Researcher: The target is a bacterial hemerythrin: MPLMVWNEKLSVGIAQFDEEHKQLVALVNQLFDAVQAGRSKEALGGILDSLVAYTKSHFTHEEEHFARLGYPDRDAHKAEHDALASQVLEVQRKYHAGATATLSMEVMNFLKNWLIKHIQGTDKKYGPFLKEKGVA

The starting binder is a nanobody: QLQLVESGGGLVQAGGSLRLSCTASGRTYSMGWFRQGPGKEREFVALIIVTLGKTYYADSVKGRFTISRDNAKNTLYLQMNSLKSEDTAVYYCAADPSPYGPVLDPEYWGKGTRVTVSS

The predicted pose of the binder on its target:
Amino acid sequence: MPLMVWNEKLSVGIAQFDEEHKQLVALVNQLFDAVQAGRSKEALGGILDSLVAYTKSHFTHEEEHFARLGYPDRDAHKAEHDALASQVLEVQRKYHAGATATLSMEVMNFLKNWLIKHIQGTDKKYGPFLKEKGVA
Amino acid sequence: QLQLVESGGGLVQAGGSLRLSCTASGRTYSMGWFRQGPGKEREFVALIIVTLGKTYYADSVKGRFTISRDNAKNTLYLQMNSLKSEDTAVYYCAADPSPYGPVLDPEYWGKGTRVTVSS
Repeated sequence: MPLMVWNEKLSVGIAQFDEEHKQLVALVNQLFDAVQAGRSKEALGGILDSLVAYTKSHFTHEEEHFARLGYPDRDAHKAEHDALASQVLEVQRKYHAGATATLSMEVMNFLKNWLIKHIQGTDKKYGPFLKEKGVA
Repeated sequence: QLQLVESGGGLVQAGGSLRLSCTASGRTYSMGWFRQGPGKEREFVALIIVTLGKTYYADSVKGRFTISRDNAKNTLYLQMNSLKSEDTAVYYCAADPSPYGPVLDPEYWGKGTRVTVSS
């Protein structure tokens, strides 16, 4: 059973960002599946690295749109991005530096919960604004 | 349970200054100020992510308001300069003790302090 299941409550109403959010969900599920399957430290590290890289790319992509279009809440949104990126980077750093061969359920629940809350709460707010500016 | 106590609100003339304070009873990861004006929804004003030392502001207050924190006193400040009538609101301190909580939808809130800007 996947850790996260996409549903329309997660949609922000902007197709390109919905696709990026679906990719984030897929990466978190891939990491969870690898943990549950007992895969190697190298395999888990690779998936974690991909998740970190995609998260940063996705945040940059949103922030570029906010700056270009003048989204009023761009600084508040960036605050949440900075907080979340900081936590994901710390997970990555500890994983590569430590002797552990896996990730805890606390870490997996953190990744799931921040993604759900960020998308449904903070990201949803930009949907109407971006639609008004002609972003689909 | 994290407790947040605001102070410093009051009546001030347009163009004036006021400093709000908020003392937290325990550890915080993020702290910020939100406000609710008459007949309006609550809106973000300013935020500090304590461990990163980064500050963030709503566009409407940039250049006029400065958020800061005294780590030793676990106290958040909002210096409000060049106040305008549209800054009239109840100002709420809000915080999250966890790095995993949403910084823009914090779990803990103070009771608020009223700021009235007269012309």

Both are numbered sequentially, without an antibody scheme. How does the binder sit?

Modeller: All structures and outcomes here are computed, not measured. The binder lies against a largely helical surface. Its Y56 rests on target D75, K78, A79 and D82, hydrogen-bonding to D82, while its K54 and D59 form salt bridges with target D82 and R74. Binder I49 and L52 cover the neighboring helix turns, and the loop carrying P99 to L104 reaches target Q87, F110, E80 and A76.

Researcher: The first round makes L52->H, Y56->F and P102->S in the binder. Besides Y56's contacts, L52 touches target D82 and S86, and P102 grazes target E80 and K117. Is this variant predicted to bind more strongly?

Modeller: No, it appears to bind far more weakly. No reliable pose emerges. Phenylalanine lacks the hydroxyl that bonds to target D82, a plausible cause, though the swaps cannot be separated.

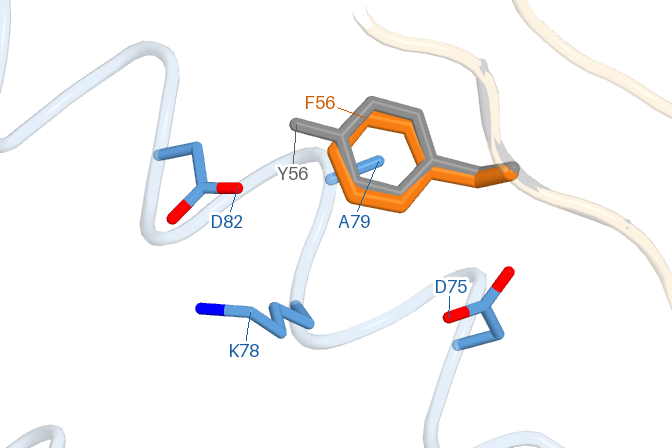
Y56->F overlaid on the earlier pose, with the old side chain gray, the new one orange, and target D75, K78, A79 and D82 blue. In every panel, a dashed line is a polar contact in that particular model; some don't hold up in repeat predictions, and the text doesn't count them.

Researcher: Binder V103 touches target A79 and E80, and its backbone hydrogen-bonds to E80. Is V103->P a neutral change?

Modeller: No, it is predicted to be detrimental. Proline sits against target E80 and A83 without that bond, and binder I49 loses target A79. Proline has no backbone NH to donate, which probably matters in this version of the loop.

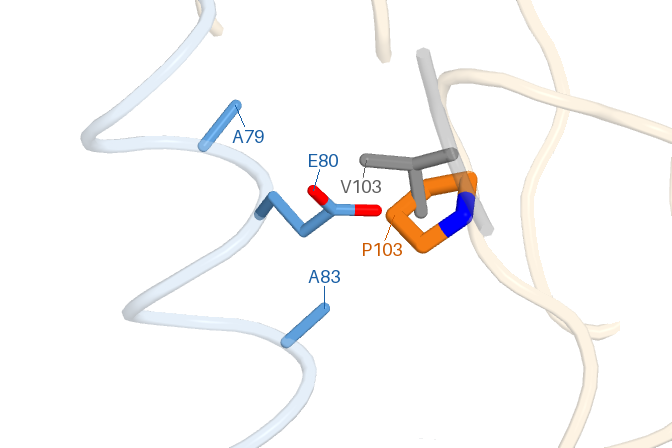
V103->P beside target A79, E80 and A83.

Researcher: Binder T55 brushes target D75, Y56 bonds to target D82, and P99 rests on target Q87. With T55->K, Y56->F and P99->L, how would the binder fare?

Modeller: Likely far worse than the starting design, which remains the current lead. The prediction cannot place it with confidence. The missing tyrosine hydroxyl is again a suspect.

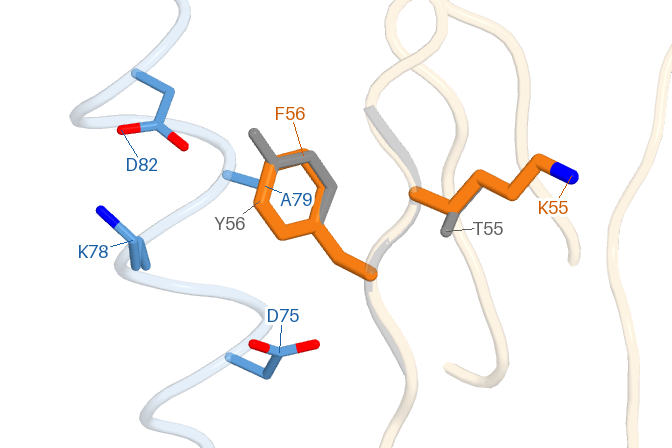
Y56->F and T55->K overlaid on the earlier pose, near target D75, K78, A79 and D82.

Researcher: Binder S98 has no lasting contact with the target. Should S98->N be avoided?

Modeller: No, it boosts predicted binding and enters the current lead. N98 makes no lasting contact either. Elsewhere, binder D59 reaches target P72, binder Y100 reaches target Q87, and binder P99 trades packing against Q87 for a backbone hydrogen bond. The effect may be indirect, through loop shape.

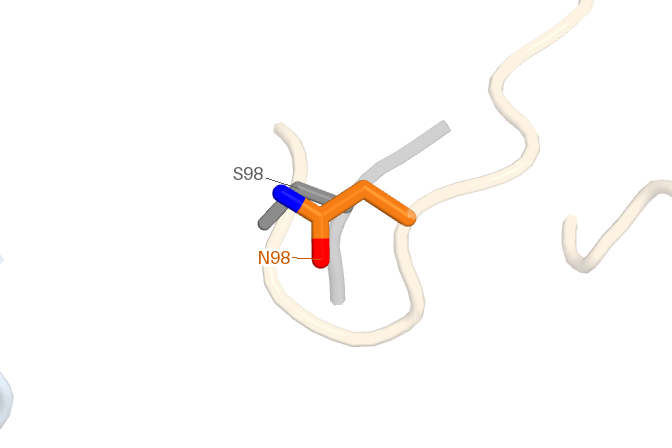
S98->N, with no target residue close enough to draw.

Researcher: Next come K54->N, Y56->Q and V103->I. K54 and Y56 both engage target D82, and V103 now lies against target E80 and A83. Is stronger binding predicted?

Modeller: No, it appears far weaker, with no dependable pose. Removing both the positive charge and the aromatic ring around target D82 probably undermines that patch, although V103->I could contribute.

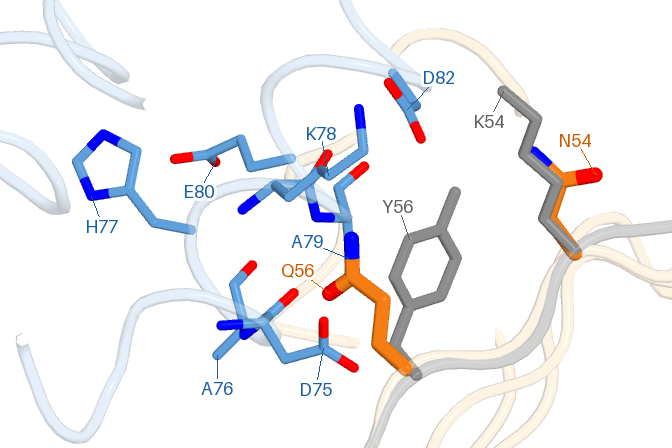
Y56->Q and K54->N overlaid on the earlier pose, near target D75, K78, A79 and D82.

Researcher: Binder Y100 touches target Q87 and F110, P102 has no stable partner, and V103 meets target E80 and A83. Is combining Y100->F, P102->L and V103->P neutral?

Modeller: No, it is predicted to be highly beneficial, and all three swaps carry forward. F100 adds target L84, and L102 reaches target E80, W114, K117 and H118. P103 keeps valine's partners, while binder L104 gains a backbone hydrogen bond to target E80. Added hydrophobic packing is the likely reason, though no swap is isolated. Proline may be tolerated now because V103 had already lost its backbone bond.

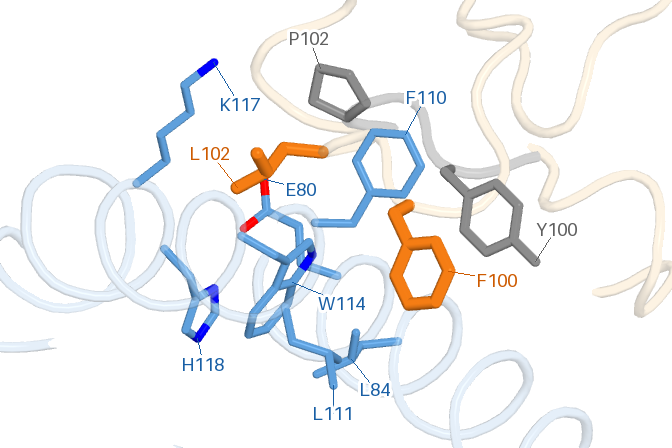
Y100->F and P102->L among target E80, L84, F110, W114, K117 and H118.

Researcher: Binder N98 skims target F110, while F100 and L102 hold those new contacts. How would N98->D, F100->Y and L102->N fare against the current lead?

Modeller: Likely far worse. D98 has no stable contact, Y100 keeps only target F110, and N102 keeps only target E80, albeit with a hydrogen bond. Together, these more polar side chains seem a poor match for the surface around target L84 and W114.

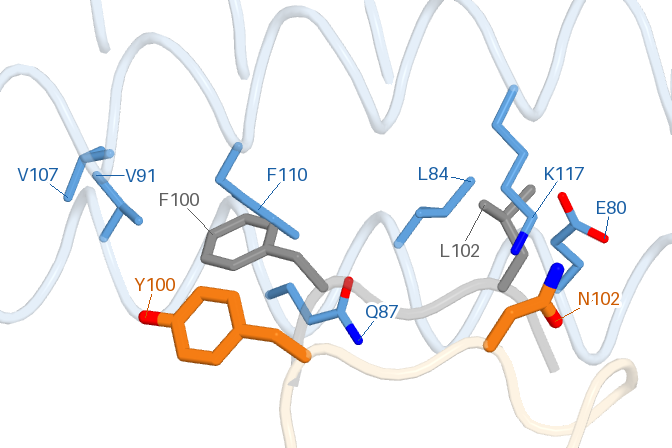
F100->Y and L102->N near target E80, L84, Q87, F110 and K117.

Researcher: Binder T51 only brushes target S86 and Q87. Should T51->S be avoided?

Modeller: Not necessarily; it is predicted to be neutral, and the current lead stays. Serine still grazes target S86, so threonine's methyl group probably contributes little.

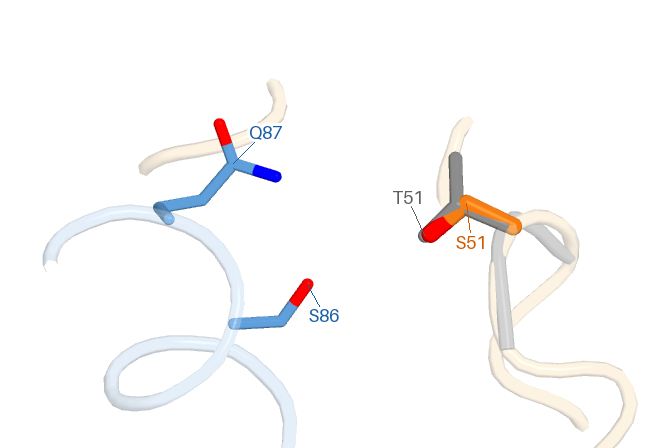
T51->S beside target S86 and Q87.

Researcher: Binder L47 lightly touches target A79, Y56 bonds to target D82, and P99 lies against target Q87. Are L47->F, Y56->F and P99->S predicted to strengthen binding?

Modeller: No, binding appears far weaker, and the placement is uncertain. Y56->F recurs here with different companions and the same result, which strengthens the case for the hydroxyl without proving it.

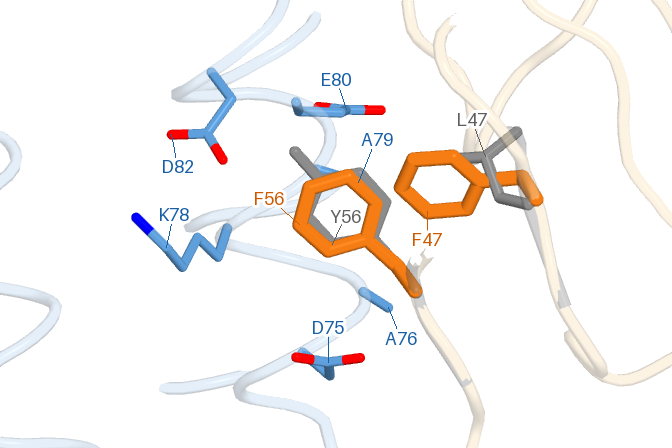
Y56->F and L47->F overlaid on the earlier pose, near target D75, A76, A79 and D82.

Researcher: Binder D96 has no regular target contact, P99 meets target Q87, and L102 covers the patch around target W114. Is a round of D96->N, P99->R and L102->G neutral?

Modeller: No, it is predicted to be very detrimental. The pose shifts. N96 remains without a partner and R99 engages target Q87, but G102 scarcely reaches target W114, and binder F100 loses target L84 and Q87. Glycine removes leucine's packing and may also loosen the loop, as may losing the proline.

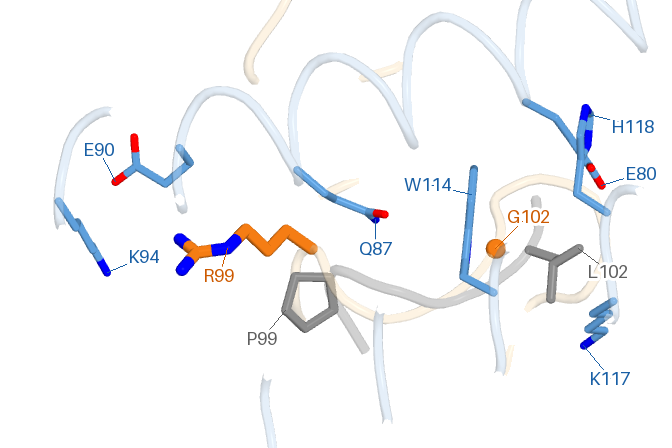
L102->G and P99->R near target E80, Q87, W114, K117 and H118.

Researcher: Binder F100 contacts target L84, Q87 and F110, while G101 and D105 just graze target W114 and E80, respectively. How would F100->V, G101->L and D105->H fare?

Modeller: Likely far worse than the current lead. L101 gains target L84, F110, N113 and W114, but V100 makes only a backbone bond to target Q87, and binder L102 loses target W114. H105 stays peripheral. The new leucine may crowd its neighbor without making up for the missing ring.

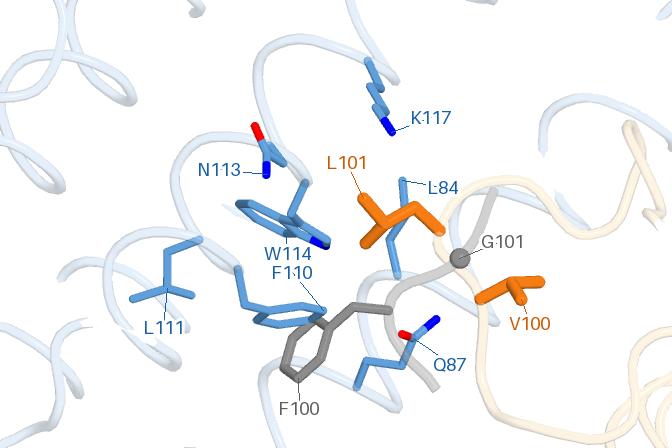
F100->V and G101->L near target L84, Q87, F110, N113 and W114.

Researcher: Binder L52 rests against target D82 and S86. Should L52->W be avoided?

Modeller: Yes, predicted binding drops sharply. Tryptophan keeps target S86 but loses D82. Its broad, rigid ring probably cannot settle against this part of the helix as leucine does.

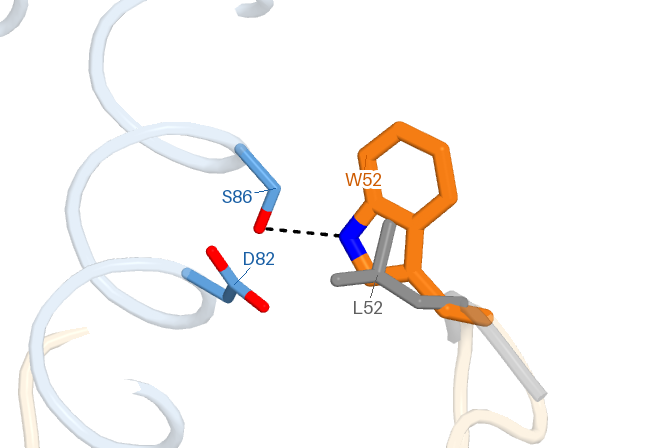
L52->W beside target D82 and S86.

Researcher: Now take T51->S, F100->W and L104->N. T51 skims target S86 and Q87, and F100 meets target L84, Q87 and F110. L104 touches target A76 and E80, with a backbone bond to E80. Is this variant predicted to bind more strongly?

Modeller: Yes, it appears to, and it becomes the current lead. W100 keeps phenylalanine's partners and adds target V88, V91, V107 and L111. S51 has no lasting contact, and N104 keeps its neighbors but loses the backbone bond. Tryptophan filling a hydrophobic pocket between helices is the likeliest explanation. T51->S was neutral alone, but the other two swaps are not separated.

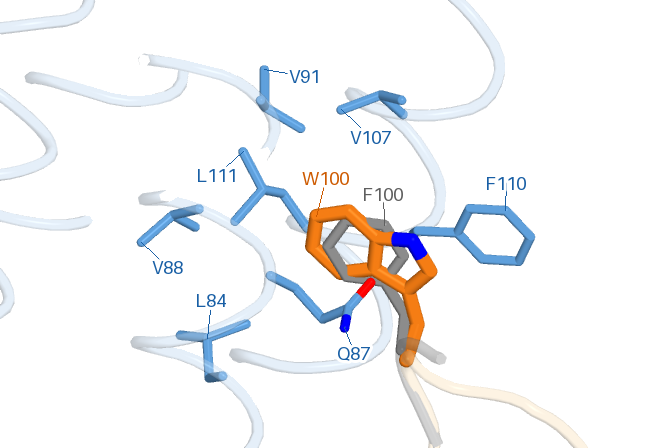
F100->W among target L84, Q87, V88, V91, V107, F110 and L111.

Researcher: Binder I49 sits on target A79, D82 and A83, L52 on target D82 and S86, and N104 on target A76 and E80. Is combining I49->L, L52->G and N104->F neutral?

Modeller: No, it is expected to be severely detrimental, and no convincing pose forms. Stripping away the side chain at 52 while reshaping 49 may spoil the fit to the helix, though the added bulk at 104 could also matter.

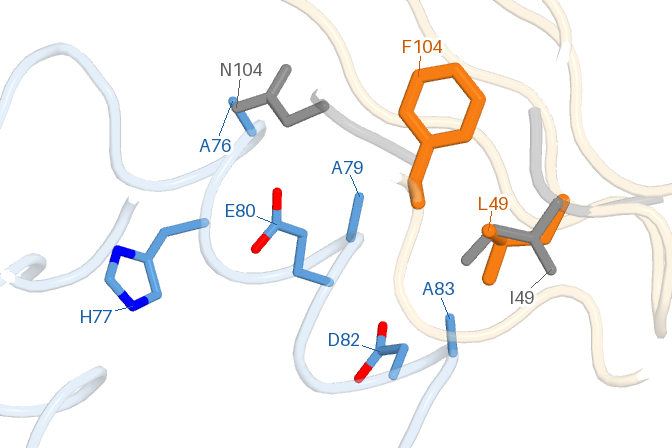
I49->L and N104->F overlaid on the earlier pose, near target A76, A79, E80, D82 and A83.

Researcher: Binder I49 has those same partners, Y56 spans target D75, K78, A79 and D82, and D105 brushes target E80. How would I49->T, Y56->W and D105->S fare?

Modeller: Likely far worse than the current lead. There is no trustworthy pose to read contacts from. Tryptophan cannot reproduce tyrosine's hydroxyl, and threonine offers less nonpolar surface than isoleucine, so either could contribute.

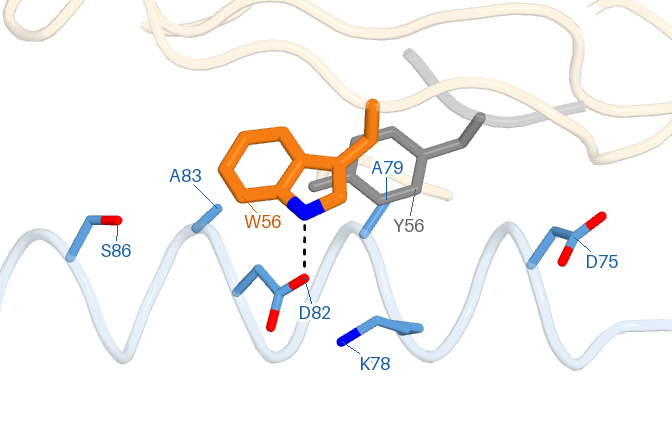
Y56->W near target D75, K78, A79, D82, A83 and S86.

Researcher: Which design comes out best overall?

Modeller: The one carrying T51->S, S98->N, Y100->W, P102->L, V103->P and L104->N relative to the start. It is predicted to bind far better than the starting design, with a confidently modelled interface. Its sequence is: QLQLVESGGGLVQAGGSLRLSCTASGRTYSMGWFRQGPGKEREFVALIIVSLGKTYYADSVKGRFTISRDNAKNTLYLQMNSLKSEDTAVYYCAADPNPWGLPNDPEYWGKGTRVTVSS

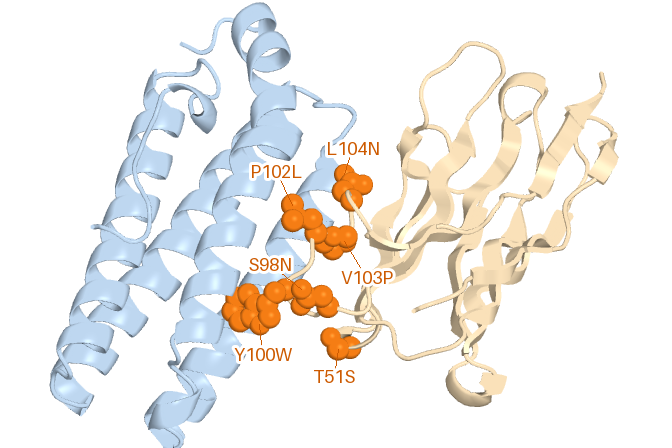
The whole final complex, with the target pale blue, the binder pale orange, and side chains that differ from the start as orange spheres.

Researcher: What does this target want from a binder?

Modeller: The predictions favor holding two patches. Along the helix carrying target D75 to S86, they favor binder Y56 for its ring and hydroxyl, K54 opposite target D82, and medium-sized aliphatic residues at 49 and 52. Binder D59 and K62 add salt bridges to target R74 and D75, though neither was varied.

At the more hydrophobic patch, they favor a large aromatic at binder 100, with tryptophan in the best design, and leucine at 102 against target W114. Asparagine at binder 98 seems to help indirectly, position 51 accepts serine or threonine, and proline at 103 appears to depend on the surrounding loop.

They argue against tryptophan at binder 52 and, from combined swaps only, against replacing Y56, shrinking 52 or 100, or making 102 tiny or polar.